# Nanobody substitutions against a histidine triad protein

The target was a histidine triad (HIT) family protein from *Kutzneria kofuensis*.

Target sequence: MPIAPGHTLVIPTAHITDIFDAEPSVLAASMVLVRRVADGMRSALGAQGVNILNASGPGSEQSVPHLHFHVIPRWGNDNFTTWPAGRSQHQIDDDPVRLSAMGTAPPVDGGSAHRRAQE

Starting nanobody, numbered sequentially along the chain: QVQLVESGGGLVQAGGSLRLSCAASGRTSDIYAVGWFRQAQGKEREFVATIISSDGSTYYTNSVKGRFTISRDDATNTVYLQMNSLKPEDTAIYYCAANTVKVALPLLRPEDYNYWGQGTQVTVSS

In silico complex, binder last:
Amino acid sequence: MPIAPGHTLVIPTAHITDIFDAEPSVLAASMVLVRRVADGMRSALGAQGVNILNASGPGSEQSVPHLHFHVIPRWGNDNFTTWPAGRSQHQIDDDPVRLSAMGTAPPVDGGSAHRRAQE
Amino acid sequence: QVQLVESGGGLVQAGGSLRLSCAASGRTSDIYAVGWFRQAQGKEREFVATIISSDGSTYYTNSVKGRFTISRDDATNTVYLQMNSLKPEDTAIYYCAANTVKVALPLLRPEDYNYWGQGTQVTVSS
């Protein structure tokens, strides 16, 4: 069901569960098309802005186990809310070592079982 | 990954015909669309035709409608471009391209395609 007029999905055809399983080349190809869809929303639908949404992994509310991007056109007063009203209740320290590790390797014991070998 | 190999180019007189082939190999089940583009000397690569794998829908640039036909043979993973009533203006390097990302938009730009063949020369003499 579309969330808004022109709401569009961009979906790699390969069997890729989430962003953690995606090859960089697939992500790049997907983002090129996301941008093309977003440009079209502005020029053809008069959208003032665009939201690009993805849910990957447990806790993200991913309901379909196949990587996809939602491209959603936005207009002023469109009655659609992107950000939740509340704040995350999850607590972490301001530990510089933990924060500096972002983007290097996935966590071993806190990681999900989403990473899969291709078959 | 997807590999594409074009064949069938050559020299032909105006009014003649050629059939280009694009043989796909590798992860061919990932292909959502196959398109043909062409590049004349000194010009940018331009859209010619595309075929969508899931439903066989076809799209053509206006200058080739009624003269060119794109088709697909699923058994051989080969896409064809039948070019009839050729004109000198059709002279170009013809490229086959594949897209592996599903989206509901016209795939008319080279940037919409993430795999490319080497190109095959088509020369139409007057």

All structures and binding outcomes described here were computed rather than measured.

## Trial 1: Y32V

The substitution Y32V, in CDR1 of the nanobody, was expected to reduce affinity greatly. Tyr32 had only grazed Thr13 in a loop of the target, yet with valine in its place the complex could not be modelled reliably. So slight a contact did not explain the loss, although the aromatic ring may have supported the nanobody's own binding loops. The starting design remained the template, the sequence on which the next trial was built.

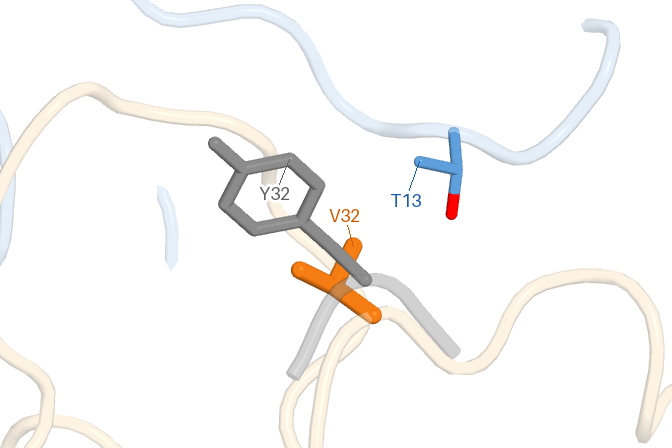
Y32V beside target Thr13, with the old side chain in gray, the new one in orange and target residues in blue. Each close-up shows one of several predicted models, with close polar atoms joined by dashes; the text counts only contacts that most of the models share.

## Trial 2: D112E

With D112E in CDR3, the nanobody was predicted to bind more tightly. Asp112 had rested against Leu33 and Arg36 of a target helix, forming a salt bridge with the arginine. Glu112 kept the bridge and the Leu33 contact, while the neighboring nanobody residue Glu111 gained a contact with target Val32.

Glutamate carries the same charge as aspartate on a side chain one methylene group longer. The extra reach may have preserved the ion pair while letting the loop settle more comfortably against the helix. This variant became the template.

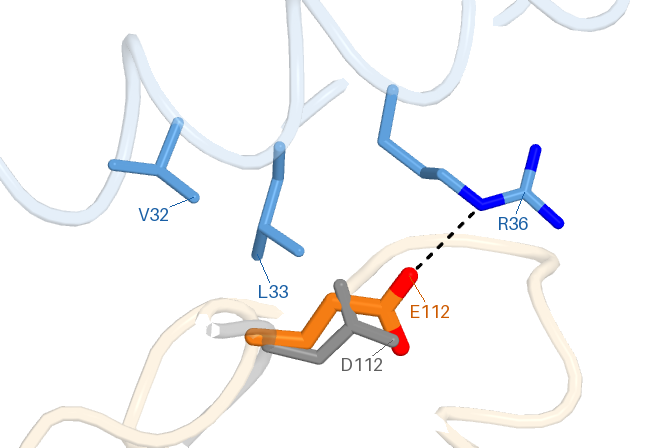
D112E with target Val32, Leu33 and Arg36.

## Trial 3: R109D

Predicted binding was improved by R109D, a charge reversal in CDR3. Nanobody Arg109 had lain against target Arg36, bringing positive charges close together. Asp109 stayed in contact with Arg36 and formed a salt bridge with it, and nanobody Glu111 gained a bridge to target Arg35.

The likely explanation was that an attraction had replaced a repulsion, making this part of CDR3 a better match for the basic patch on the helix. Asp109 joined Glu112 in the template.

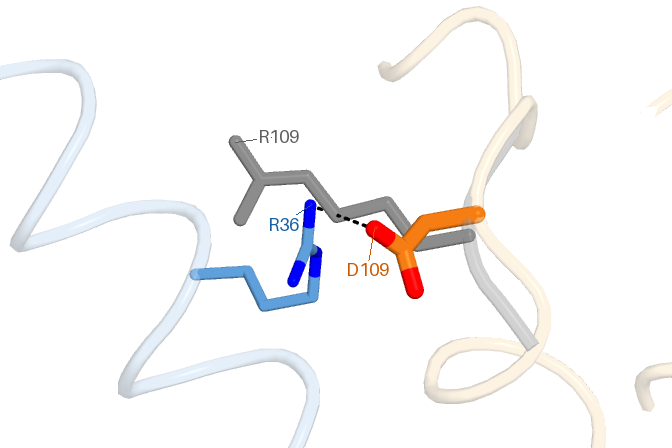
R109D beside target Arg36.

## Trial 4: N114F

The CDR3 substitution N114F left predicted binding essentially unchanged. Asn114 had touched Ala29 of the target helix, whereas the larger phenylalanine spread across Ala29, Val32 and Leu33, a nonpolar surface well suited to an aromatic ring.

Other contacts disappeared, however. Nanobody Val101 no longer met target Ser30, and Glu111 lost both its contact with Val32 and its salt bridge to Arg35. The gains and losses may have cancelled, and the template kept Asn114.

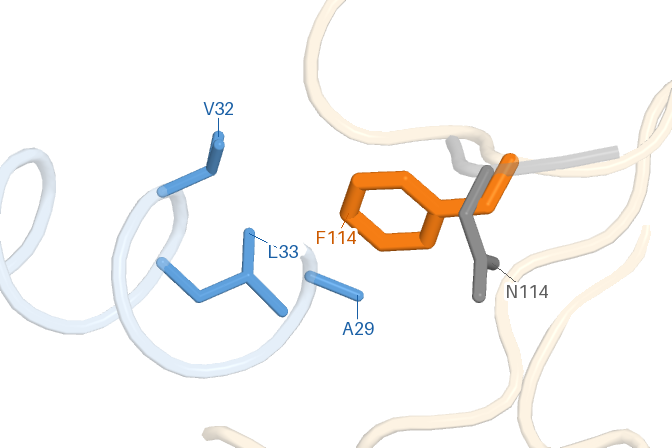
N114F with target Ala29, Val32 and Leu33.

## Trial 5: R27F/V101M

The double substitution R27F/V101M came out behind in the prediction. Position 27, in CDR1, made no persistent contact with the target as either arginine or phenylalanine. In CDR3, Val101 had nestled between the target's loop residue Pro12 and its helix residues Ala29, Ser30 and Leu33. Met101 retained these partners and also reached Val26.

The added contact gave no explanation for the decline. A flexible methionine may have been costly to hold in place, or Phe27 may have disturbed CDR1, but the effects could not be separated. Neither substitution was carried forward.

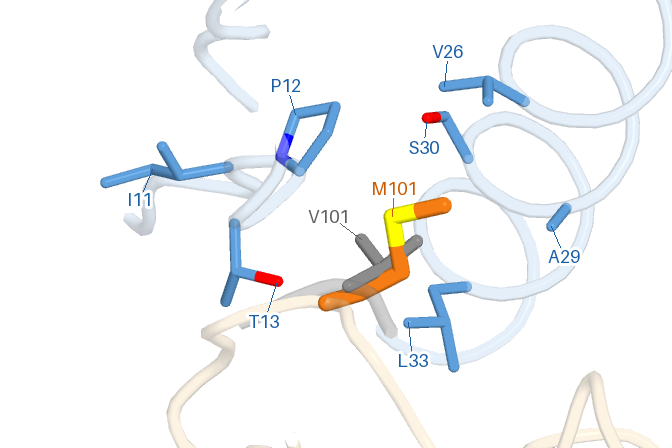
V101M with target Ile11, Pro12, Thr13, Val26, Ala29, Ser30 and Leu33.

## Trial 6: E111I

The variant carrying E111I in CDR3 was predicted to bind more weakly. In the template, Glu111 lay against target Val32 and formed salt bridges with Arg35 and Arg36. Isoleucine preserved the nonpolar contact with Val32 but had no charge to offer the arginines. This suggested that the carboxylate was worth more here than a more hydrophobic side chain, and Glu111 was retained.

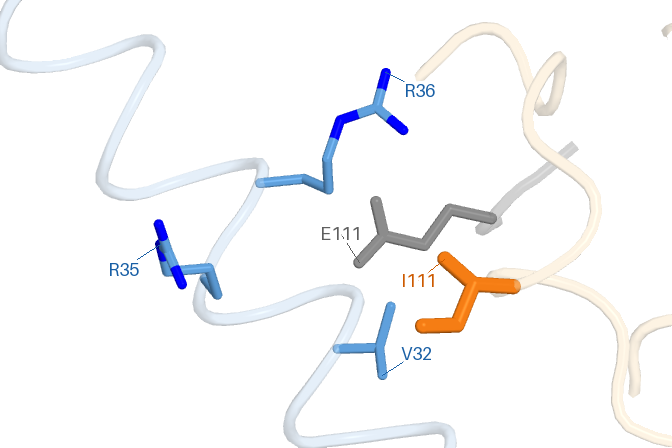
E111I with target Val32, Arg35 and Arg36.

## Trial 7: N114L

N114L was expected to reduce affinity. Whereas Asn114 had sat against target Ala29, Leu114 only brushed Ser25 and Ala29. It did not extend over Val32 and Leu33 as phenylalanine had in trial 4.

Hydrophobicity alone therefore seemed insufficient at this position. The branched leucine apparently gave up the asparagine's contact without gaining the coverage of a flat ring. The template stayed as it was.

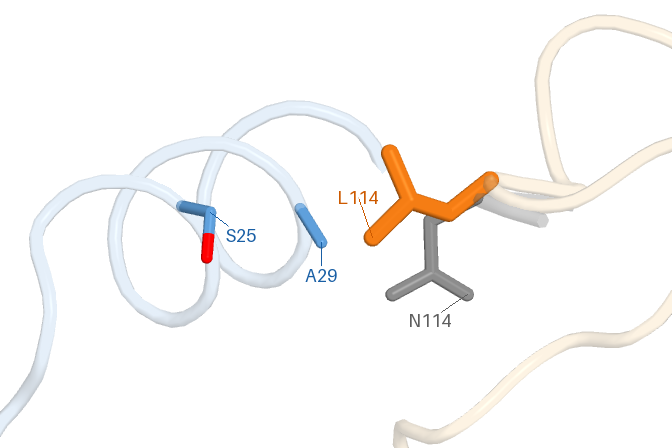
N114L beside target Ser25 and Ala29.

## Trial 8: V103I

Despite adding just one carbon atom to CDR3, V103I came out far behind in the prediction. Val103 had fitted between Val10, on a target strand, and Leu33, on the helix. Ile103 touched the same residues, and the only contact lost was that between nanobody Glu111 and target Val32.

These contacts did not account for the size of the effect. One possibility was that the space between strand and helix was tight enough for even a slightly larger residue to strain the loop. Val103 was kept.

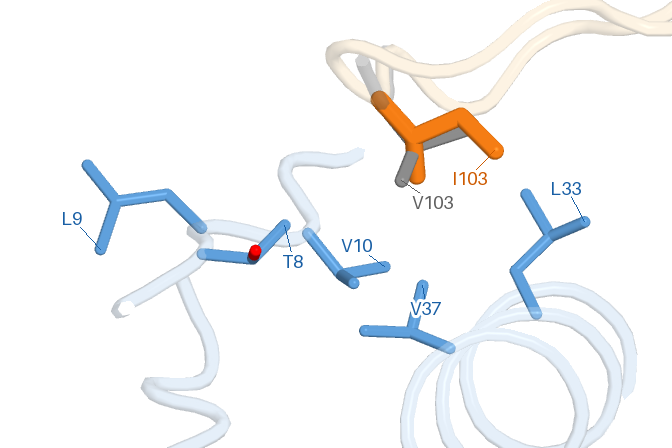
V103I with target Thr8, Leu9, Val10, Leu33 and Val37.

## Trial 9: V101H/D109H

Predicted binding was sharply reduced by V101H/D109H. No dependable arrangement of the complex emerged, so the contacts of the histidines could not be assigned.

The first substitution put a polar ring where valine had occupied the largely nonpolar site formed by target Pro12, Ala29, Ser30 and Leu33. The second removed the negative charge that had paired with target Arg36. Either could plausibly have been harmful, but their shares were unknown, and both were discarded.

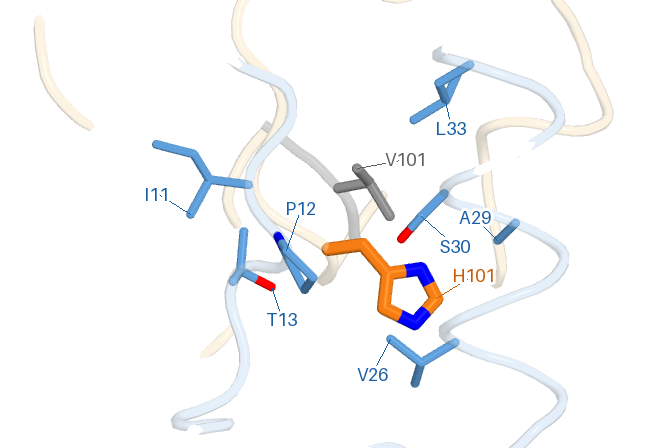
V101H with target Ile11, Pro12, Thr13, Val26, Ala29, Ser30 and Leu33.

## Trial 10: D109M

With D109M, the nanobody was predicted to bind worse. The salt bridge from Asp109 to target Arg36 gave way to a glancing contact from methionine, and nanobody Glu111 lost its bridge to Arg35.

This result helped to interpret trial 3. Methionine, like aspartate, avoided the repulsion of the original arginine, yet it did not match aspartate. The negative charge itself thus appeared to contribute, and Asp109 stayed in the template.

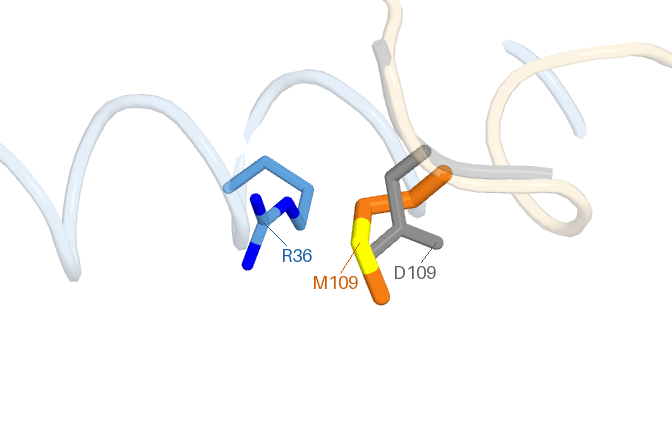
D109M beside target Arg36.

## Trial 11: V103Y

V103Y was expected to cause a large reduction in affinity. Valine had contacted target Val10 and Leu33, but the tyrosine variant could not be placed on the target with any certainty. A bulky phenolic ring was probably too much for a site where isoleucine had already been unfavorable. The substitution was not adopted.

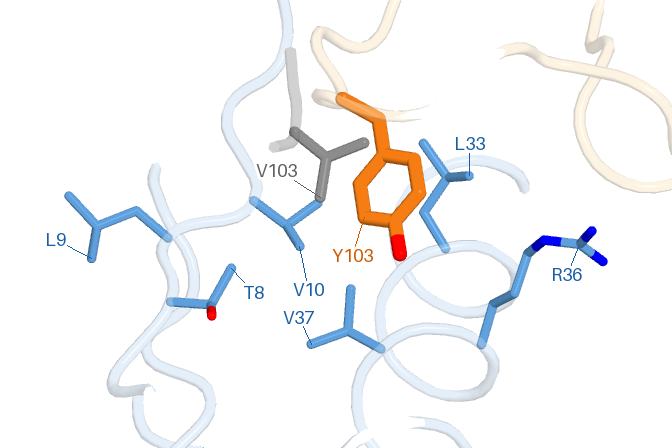
V103Y with target Thr8, Leu9, Val10, Leu33, Arg36 and Val37.

## Trial 12: K102S/V103A

The variant K102S/V103A, with adjacent CDR3 side chains shortened, was predicted to bind much more weakly. Ser102 kept the hydrogen bond between its backbone and that of target Ile11, but lost the packing that lysine had provided against that residue. Ala103 still touched target Leu33 but fell short of Val10. Elsewhere, nanobody Leu105 gained a contact with Leu33, while Glu111 lost Val32.

The smaller residues probably left the interface underfilled, although neither could be blamed individually. Together with trials 8 and 11, the result was consistent with a narrow size preference at position 103. The template retained Lys102 and Val103.

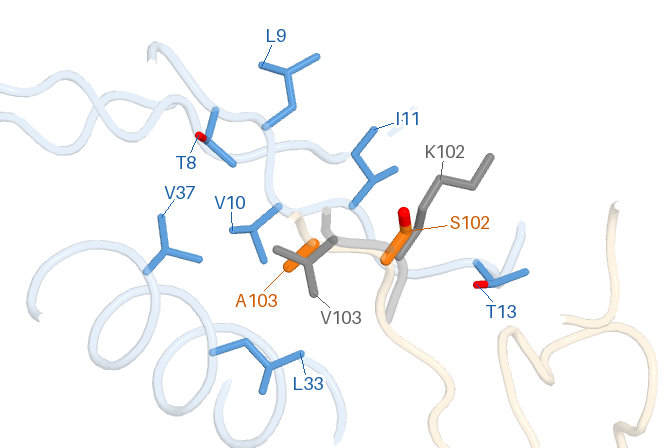
K102S/V103A with target Thr8, Leu9, Val10, Ile11, Thr13, Leu33 and Val37.

## Trial 13: D30E

Predicted binding was about the same after D30E in CDR1. Both aspartate and glutamate contacted target Ala14 and made a hydrogen bond involving the backbone with Thr13. Unlike position 112, this position had no salt bridge to the target, and its contacts seemed indifferent to the extra length. Asp30 remained in the template.

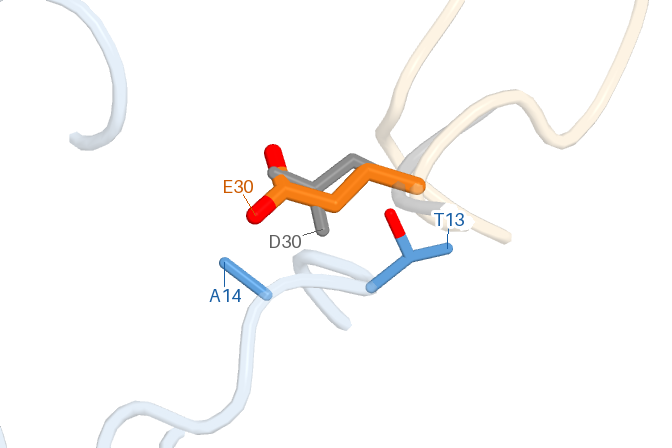
D30E beside target Thr13 and Ala14.

## Trial 14: L105F

The CDR3 substitution L105F was predicted to make the nanobody bind far worse. Phe105 lay against Val37 of the target helix, just as leucine had. Nanobody Tyr32 gained a firmer contact with target Thr13, while Glu111 lost Val32 and its salt bridge to Arg35.

The same Glu111 losses had been tolerated in trial 4, so they were an incomplete explanation. The larger, more rigid ring may have shifted CDR3 without finding any new partner of its own. Leu105 was retained.

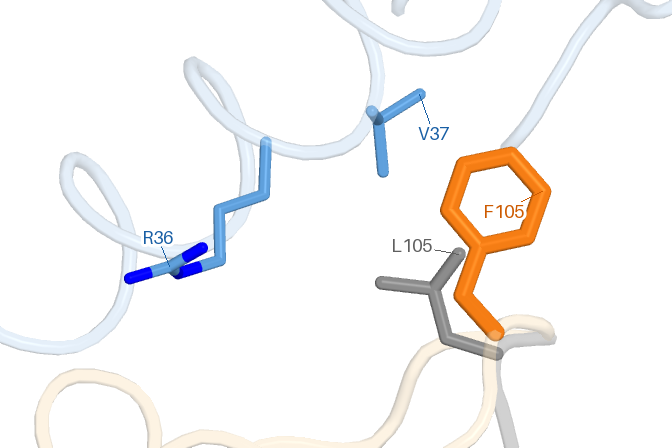
L105F beside target Arg36 and Val37.

## Trial 15: V101I/N114F

The combination V101I/N114F came out ahead in the prediction. Ile101 contacted target Pro12, Ala29, Ser30 and Leu33, as valine had, and Phe114 again covered Ala29, Val32 and Leu33. Nanobody Val103 lost its contact with Leu33, and Glu111 lost those with Val32 and Arg35.

Since N114F alone had made no clear difference on the same template, Ile101 appeared to tip the balance, at least in the presence of Phe114. Its extra carbon may have filled the site more completely, preserving the Ser30 contact that valine had lost in trial 4. V101I was not tested alone, so the gain may have required both substitutions. Both were carried forward.

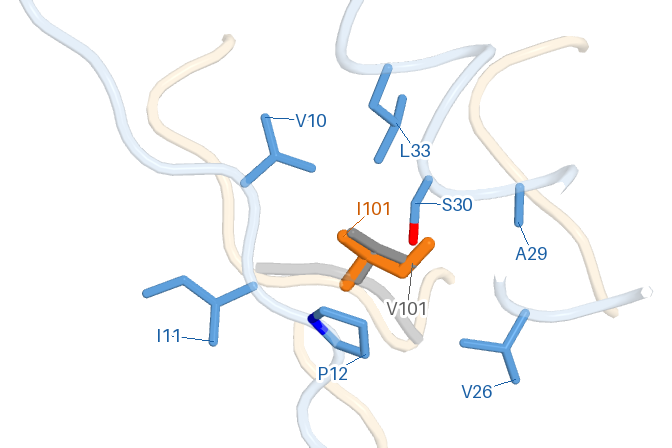
V101I with target Val10, Ile11, Pro12, Val26, Ala29, Ser30 and Leu33.

## The resulting design and the target's preferences

The best design overall carried V101I/R109D/D112E/N114F. It was predicted to bind much more tightly than the starting nanobody, and its interface was modelled with confidence.

Final sequence: QVQLVESGGGLVQAGGSLRLSCAASGRTSDIYAVGWFRQAQGKEREFVATIISSDGSTYYTNSVKGRFTISRDDATNTVYLQMNSLKPEDTAIYYCAANTIKVALPLLDPEEYFYWGQGTQVTVSS

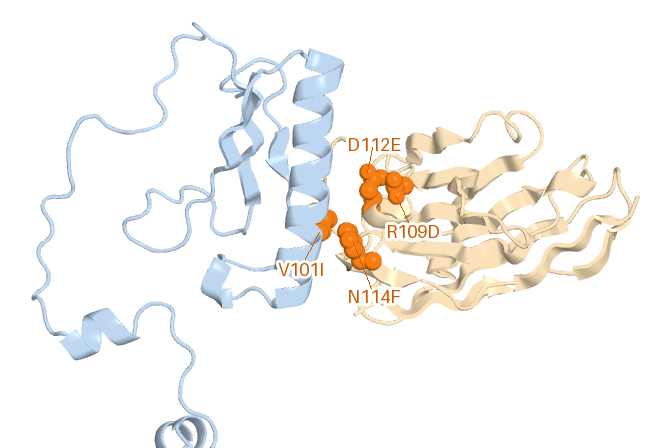
The final complex, with the target in pale blue, the nanobody in pale orange and the side chains that differ from the start as orange spheres.

The predictions favored an interface carried mainly by CDR3, with acidic residues facing target Arg36. Nanobody Asp109, Glu111 and Glu112 all formed salt bridges with this arginine in the final model. Glutamate was preferred to aspartate at 112, while a positive charge at 109 and the nonpolar replacements tried at 109 and 111 were disfavored.

The target's nonpolar surface called for closely matched shapes. The favored pairing was isoleucine at nanobody position 101, between target Pro12 and the helix, and phenylalanine rather than leucine at 114, over Ala29, Val32 and Leu33. Valine was best left at 103 and leucine at 105, since larger residues brought steep predicted losses. Methionine and histidine at 101 appeared only in unfavorable double substitutions.

Along the target loop from Ile11 to Ala14, nanobody Asp30, Thr100 and Lys102 supplied hydrogen bonds involving the backbone. Position 30 accepted either acidic residue, but the predictions argued against shortening 102 and 103 together or exchanging Tyr32 for valine. Overall, they favored preserving this loop contact, complementing the helix's positive charge and adding bulk only where there was room for it.